# Editing a nanobody against FraH

Our starting design is a nanobody modelled against the cyanobacterial protein FraH.

Target: MEMPQGLEIIHIGKPNEQIPPDLDVSGLPDADVVSRIHADIRNEAGIFYIEDVGSSNGTYINYNALSPGNRHRLRPGDRISLGKGDLVTFIFQLS

Starting nanobody: QVQLVETGGGLVQAGGSLRLSCAASGNISGFNYMGWFRQAPGKQRELVAAINSGGSTKYADSVKGRFTISRDNTKGSVYLQMNSLKPEDTAVYYCAAGFGVLIILLYGYWGRGTQVTVSS

Here is the predicted structure of the unmutated complex.
């Protein structure tokens, strides 16, 4: 599958009427800590960034809080936690 | 909700083999990747092997040629055959299910883990 040219955004969260998620985490344990509009992963020319877009409980990258509005360049193996308590956690990889 | 349960861990001498199994229950229709991760004491959890719904596989360099991941799409089960085990393979092994979007893989469902101990 070829990546589209230019900017691409993958929305992470739970079903909602404003910005439907591309990655719907509502099926995961403890998804209650995750905001409906929680975080975005942006693809800028093959470089991936994650940004917290206004979550209630925060986004954590390798156990460090990601300030809202700041972007973190993702690398394979990065640990992404949505909300406090390490309850909803992903390991980022490239296929 | 999805649950993942690992079995098959244990104590084995170097050079030996183990086969890990991961049983998935619940609705897994949204997960197109399964994988095995491991975590040794004091280290970060690392990807060991992954398999997608189409059967394509990926392995960490440290296990290539020794470990084989496979899956039964009908049962939602995934297996890890571990041959020629070395003491450095000692770790807790976790089964994981994940989401693939374009070239991004996010592993968000985890089992409780199974201990593998390889003695010299």
């Amino acid at each position: 599958m070829e990546m589209p040219q230019g900017l691409e955004i993958i929305h992470i969260g739970k079903p909602n009427e404003q910005i439907p998620p591309d990655l719907d985490v509502s099926g995961l344990p403890d998804a209650d800590v995750v905001s409906r509009i929680h975080a975005d992963i942006r693809n800028e020319a093959g470089i991936f960034y994650i940004e917290d877009v206004g979550s209630s409980n925060g986004t954590y990258i390798n156990y460090n809080a990601l300030s809202p509005g700041n972007r973190h360049r993702l690398r394979p193996g990065d640990r992404i936690s949505l909300g406090k308590g390490d309850l909803v956690t992903f390991i980022f990889q490239l296929s | 909700q999805v649950q993942l349960v690992e079995t098959g861990g244990g104590l084995v001498q170097a050079g030996g083999s183990l086969r890990l199994s991961c049983a998935a229950s619940g609705n897994i229709s949204g997960f197109n990747y399964m994988g095995w991760f491991r975590q040794a004491p004091g280290k970060q959890r690392e990807l060991v092997a992954a398999i997608n719904s189409g059967g394509s596989t990926k392995y960490a360099d440290s296990v290539k040629g020794r470990f084989t991941i496979s899956r039964d799409n009908t049962k939602g089960s995934v297996y890890l055959q571990m041959n020629s085990l070395k003491p450095e393979d000692t770790a807790v092994y976790y089964c994981a299910a994940g989401f693939g979007v374009l070239i991004i893989l996010l592993y968000g469902y985890w089992g409780r883990g199974t201990q593998v101990t390889v003695s010299s």

Every structure and outcome here is a computer's prediction, not a laboratory observation. Residues are numbered sequentially along each chain, not by an antibody scheme.

The nanobody binds mostly through its CDR3 loop. Its Ile103, Leu105 and Tyr107 form backbone hydrogen bonds with the target's Ser95, Gln93 and Ile91, like an extra strand along a sheet. Between them, Ile104 and Leu106 rest on a hydrophobic patch made of the target's Ile10, Leu23, Phe48, Phe90 and Phe92. Each mutant is built on, and compared with, the best design so far: the baseline.

## 1. V101I and L102R

With V101I and L102R, would the binder be predicted to hold the target more firmly?

Result: Yes, and this becomes the baseline. Leu102 lies against the target's Met3, whereas Arg102 forms a salt bridge with Glu8. Ile101 keeps the target's Ile10 but loses Leu23. The new charge pair plausibly helps, though the edits are not tested separately.

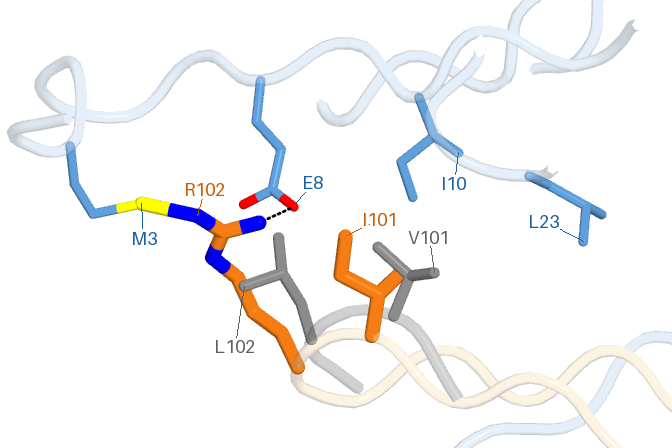
L102R and V101I near the target's Met3, Glu8, Ile10 and Leu23, with old side chains gray, new ones orange and target residues blue. Only one of the repeated predictions is pictured each time, with dashes for its possible hydrogen bonds; only those that persist from model to model count as bonds in the text.

## 2. L105I

What should we expect L105I to do to binding strength?

Result: Probably strengthen it greatly, so the edit stays. Ile105 keeps the backbone bond to the target's Gln93 and packs against fewer residues than leucine, while neighboring Ile104 gains the target's Ile41. Isoleucine branches close to the backbone and favors strands, so it may steady this segment.

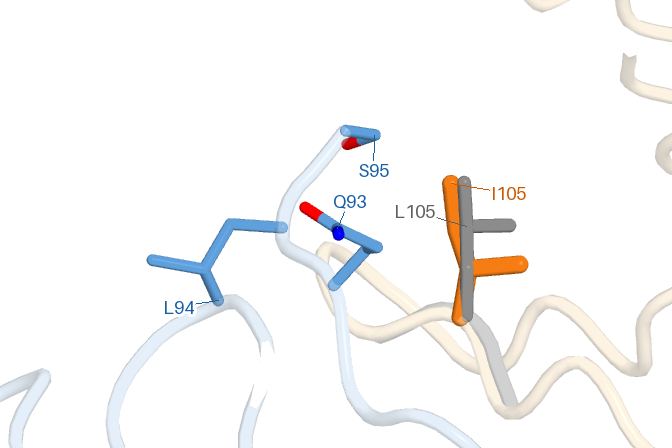
L105I beside the target's Gln93, Leu94 and Ser95.

## 3. I104R

What does I104R do to predicted affinity?

Result: It lowers it sharply, and the baseline stands. Ile104 sits among the target's Ile10, Ile41, Phe48 and Phe92. With arginine, no reliable binding arrangement emerges, presumably because a long, charged side chain is costly to bury there.

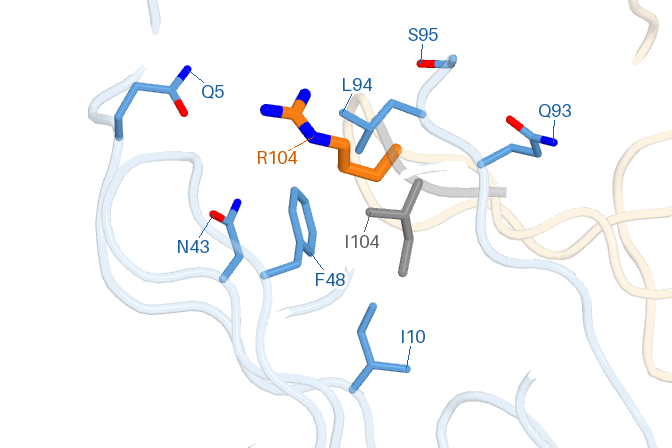
I104R with target residues including Ile10, Asn43 and Phe48.

## 4. L106W

Would L106W give a firmer modelled grip?

Result: No, a weaker one, so leucine stays. Tryptophan keeps the target's Leu23, Ile41 and Phe90 and reaches Ile12 and Ile80, but loses Phe92. Its double ring may be too bulky to sit comfortably, despite the extra neighbors.

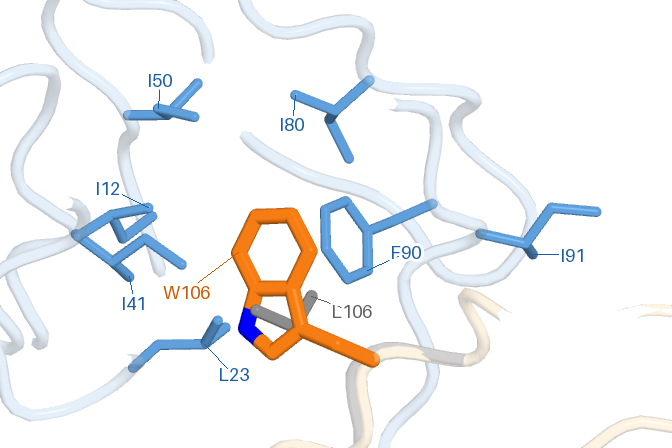
L106W among target residues including Ile12, Leu23, Ile80 and Phe90.

## 5. L106F

How would you expect L106F to affect binding?

Result: Probably very little, and the baseline is unchanged. Phenylalanine retains the target's Leu23, Ile41 and Phe90 but loses Phe92, and the binder's Ile104 loses Ile41. The site seems to tolerate a single ring without rewarding it.

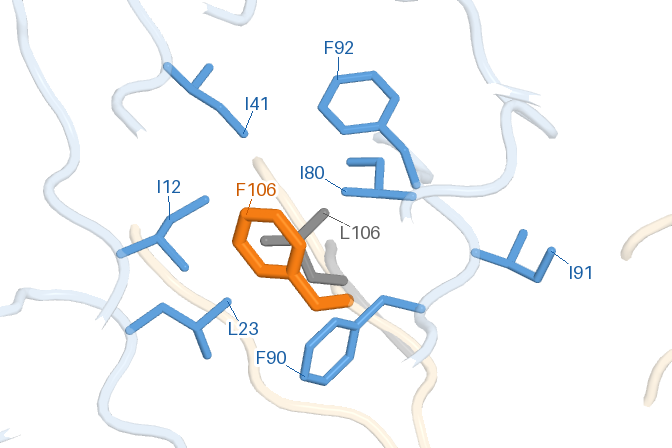
L106F among target residues including Leu23, Ile41, Phe90 and Phe92.

## 6. F99G and G108P

What do F99G and G108P do to computed affinity?

Result: They lower it sharply, and both are dropped. Glycine gives up Phe99's packing on the target's Leu23 and Phe90. Pro108 meets Leu28 and Phe90, which Gly108 only grazes, but the binder's Ile104 and Leu106 both lose Ile41. The missing ring, proline's restricted backbone or both could be responsible.

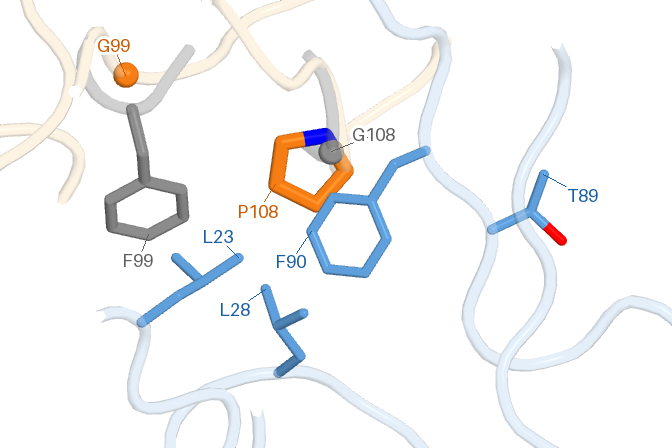
G108P and F99G near the target's Leu23, Leu28, Thr89 and Phe90.

## 7. R102S and G108N

With R102S and G108N, would the predicted hold be firmer?

Result: No, about the same, so we keep the baseline. Serine loses the salt bridge to the target's Glu8, while Asn108 settles against Leu28 and Phe90. A loss and a gain may cancel, or neither may matter much.

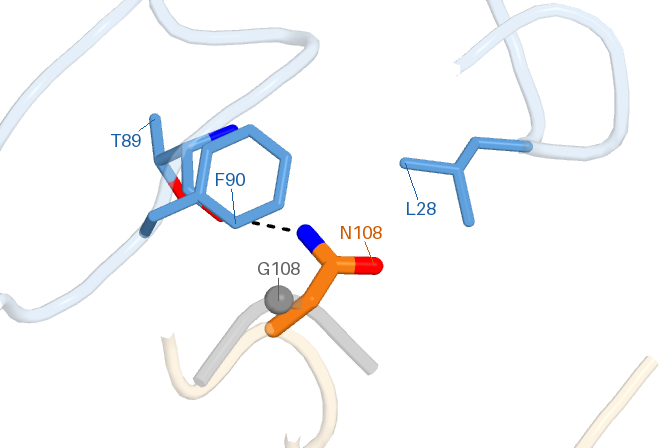
G108N beside the target's Leu28, Thr89 and Phe90.

## 8. Y107F

What effect on binding should we expect from Y107F?

Result: Probably a stronger hold, and the edit is carried forward. Removing the hydroxyl preserves both the backbone bond to the target's Ile91 and the packing on Gln93. The contacts alone do not explain the gain.

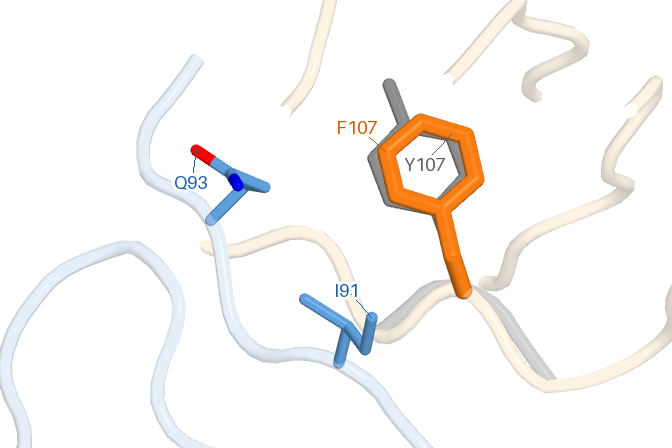
Y107F beside the target's Ile91 and Gln93.

## 9. F99Y and I105N

What happens to predicted affinity with F99Y and I105N?

Result: It falls steeply, and neither edit stays. Tyr99 meets the target's Leu23 and Phe90 just as phenylalanine does. Asn105 trades packing on the target's Ser95 for a hydrogen bond to it, while the binder's Ile103 loses one of its own bonds to Ser95. Asparagine, a poor strand former, is a suspect, but this pair cannot settle the matter.

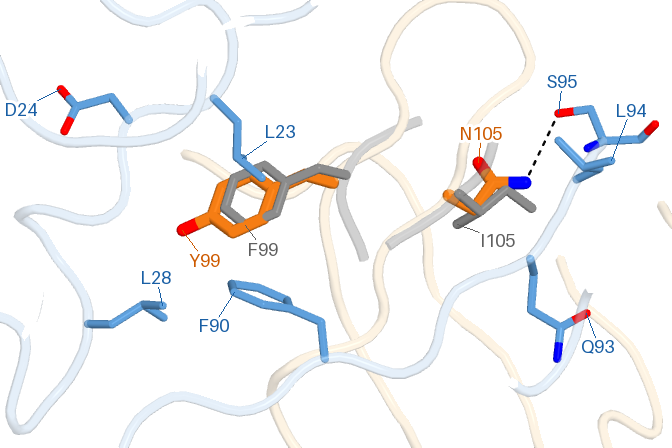
I105N and F99Y with target residues including Leu23, Phe90, Gln93 and Ser95.

## 10. I104F and F107I

Would I104F with F107I tighten the modelled complex?

Result: No, it is predicted to bind far less firmly, and the baseline stands. Both new residues keep their predecessors' partners. However, the binder's Phe37, Leu47 and Ile103 lose the target's Ile91, Gln93 and Leu94, respectively. Extra bulk at 104 or the missing ring at 107 may shift how the nanobody sits.

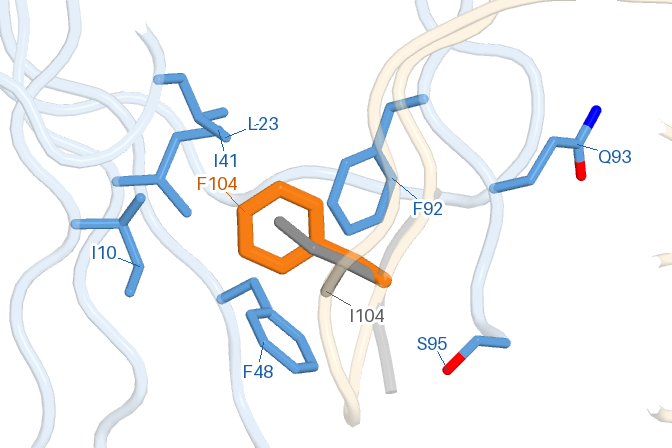
I104F among target residues including Ile10, Ile41, Phe48 and Phe92.

## 11. F31I and I103T

What would you expect F31I and I103T to do to binding?

Result: Probably strengthen it, giving a new baseline. Ile31, in CDR1, gives up the target's Leu28. Thr103 loses packing on Phe48 and Leu94 but keeps its bonds to Ser95. Meanwhile, the binder's Arg102 gains a salt bridge to the target's Asp22 and a hydrogen bond to Ile9's backbone. The benefit may be indirect, and neither edit can claim it alone.

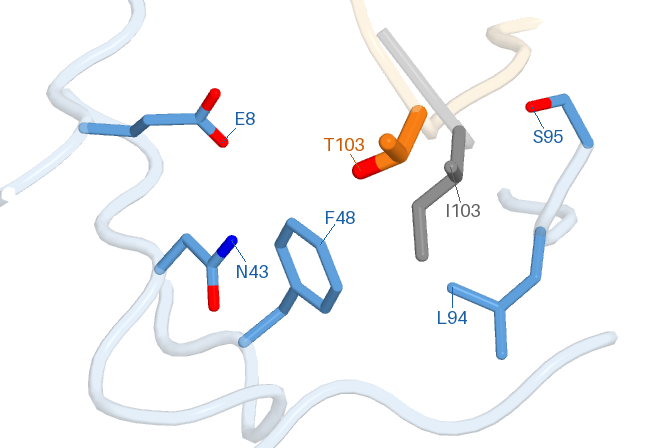
I103T with target residues including Phe48, Leu94 and Ser95.

## 12. F99D and I105L

What do F99D and I105L do to predicted affinity?

Result: They lower it greatly, so both are discarded. Asp99 loses the target's Phe90 and puts a charge beside hydrophobic Leu23. Leu105 keeps its backbone bond but packs on the target's Gln93 instead of Leu94. Since this reverses mutant 2's gain, both edits may contribute.

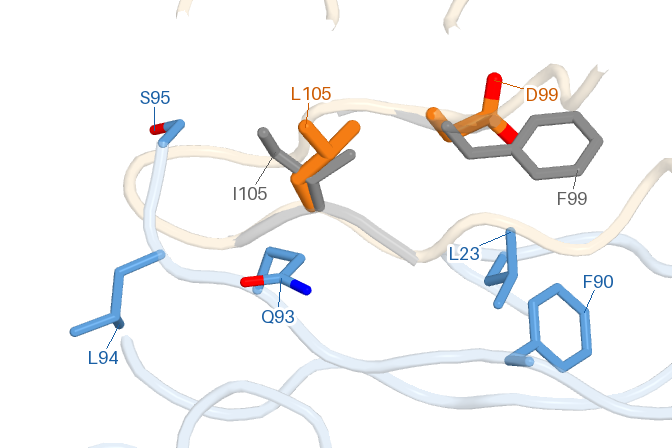
I105L and F99D with target residues including Leu23, Phe90, Gln93 and Leu94.

## 13. K58S and I104V

With K58S and I104V, would the binder be expected to hold on more firmly?

Result: No, about as firmly as before, and the baseline remains. Ser58, in CDR2, loses lysine's hydrogen bond to the backbone of the target's Leu94. Valine, though smaller than isoleucine, still reaches Ile10, Ile41, Phe48 and Phe92.

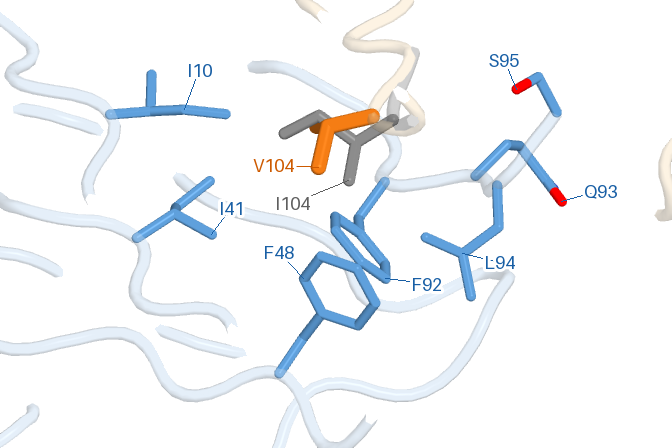
I104V with target residues including Ile10, Ile41, Phe48 and Phe92.

## 14. I104V and Y109F

How should we expect I104V and Y109F to affect binding?

Result: Probably strengthen it, and both are kept. Val104 again retains its hydrophobic partners, and Phe109 rests on the target's Leu28 as tyrosine does. The binder's Arg102 loses its Asp22 salt bridge, as in mutant 13. That mutant differs at both 58 and 109, so we cannot assign the gain to Y109F.

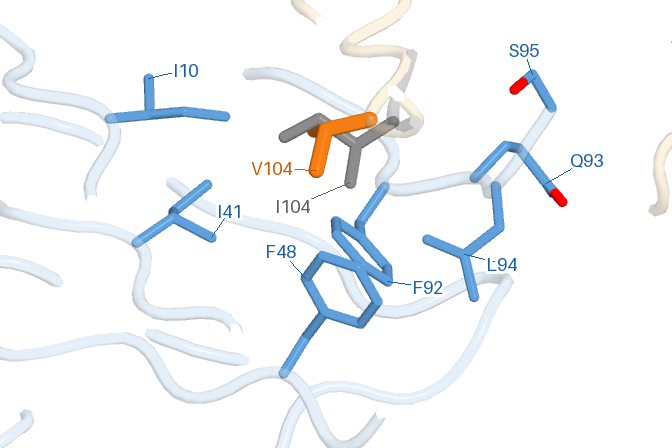
I104V in the pocket lined by the target's Ile10, Ile41, Phe48 and Phe92.

## 15. I105N

What does I105N alone do to computed affinity?

Result: It lowers it sharply, and isoleucine stays. Asparagine keeps the backbone bond to the target's Gln93 but exchanges packing on Leu94 and Ser95 for a hydrogen bond to Ser95. That apparently cannot replace a branched, nonpolar side chain, and this edit could account for mutant 9's decline.

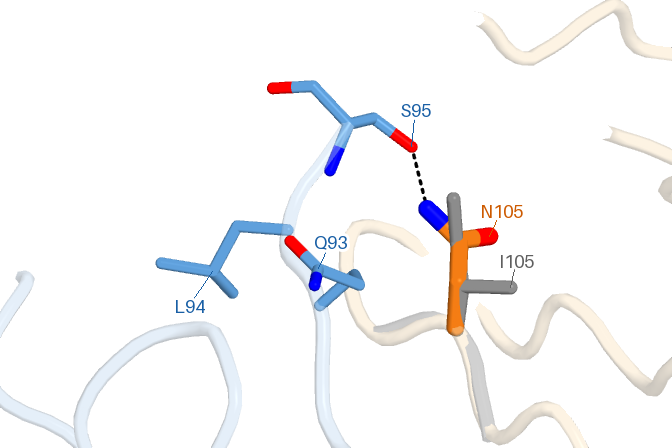
I105N beside the target's Gln93, Leu94 and Ser95.

## 16. Y33V

Would Y33V make the predicted grip firmer?

Result: No, it is about the same, and the edit is not kept. Tyr33, in CDR1, only brushes the target's Ser95, and valine makes no lasting contact. The binder's Ile105 loses the target's Leu94, with little apparent cost.

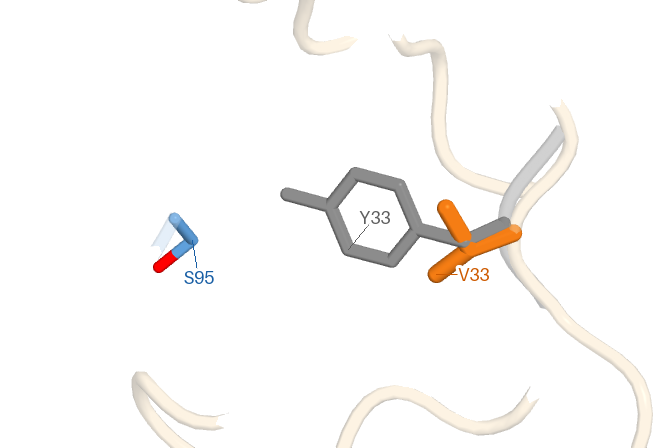
Y33V near the target's Ser95.

## What FraH wants from a binder

The best design is mutant 14, carrying F31I, V101I, L102R, I103T, I104V, L105I, Y107F and Y109F. It is predicted to bind far better than the start, with a confidently modelled interface.

Final nanobody: QVQLVETGGGLVQAGGSLRLSCAASGNISGINYMGWFRQAPGKQRELVAAINSGGSTKYADSVKGRFTISRDNTKGSVYLQMNSLKPEDTAVYYCAAGFGIRTVILFGFWGRGTQVTVSS

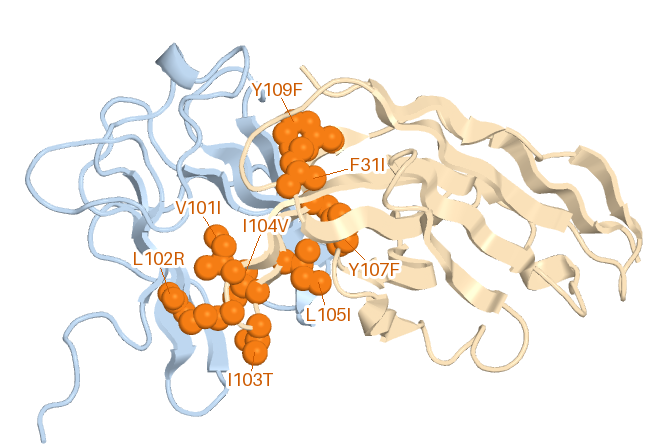
The final complex, with the target pale blue, the binder pale orange and side chains that differ from the start as orange spheres.

The predictions favor a CDR3 whose residues 103, 105 and 107 pair their backbones with the target's Ser95, Gln93 and Ile91. Along that strand, they prefer isoleucine at 105 and phenylalanine over tyrosine at 107, and they accept threonine at 103.

The target's hydrophobic patch suits modest nonpolar side chains: valine or isoleucine at binder position 104, and leucine or phenylalanine at 106. Phe99 and Phe109 cover the target's Leu23, Phe90 and Leu28. Every mutant replacing Phe99 fares much worse, though each carries a second edit. Arginine fits at 102, but its salt bridges appear dispensable.

The predictions argue against arginine at 104, tryptophan at 106 and asparagine at 105. They also caution against pairing a ring at 104 with the loss of one at 107.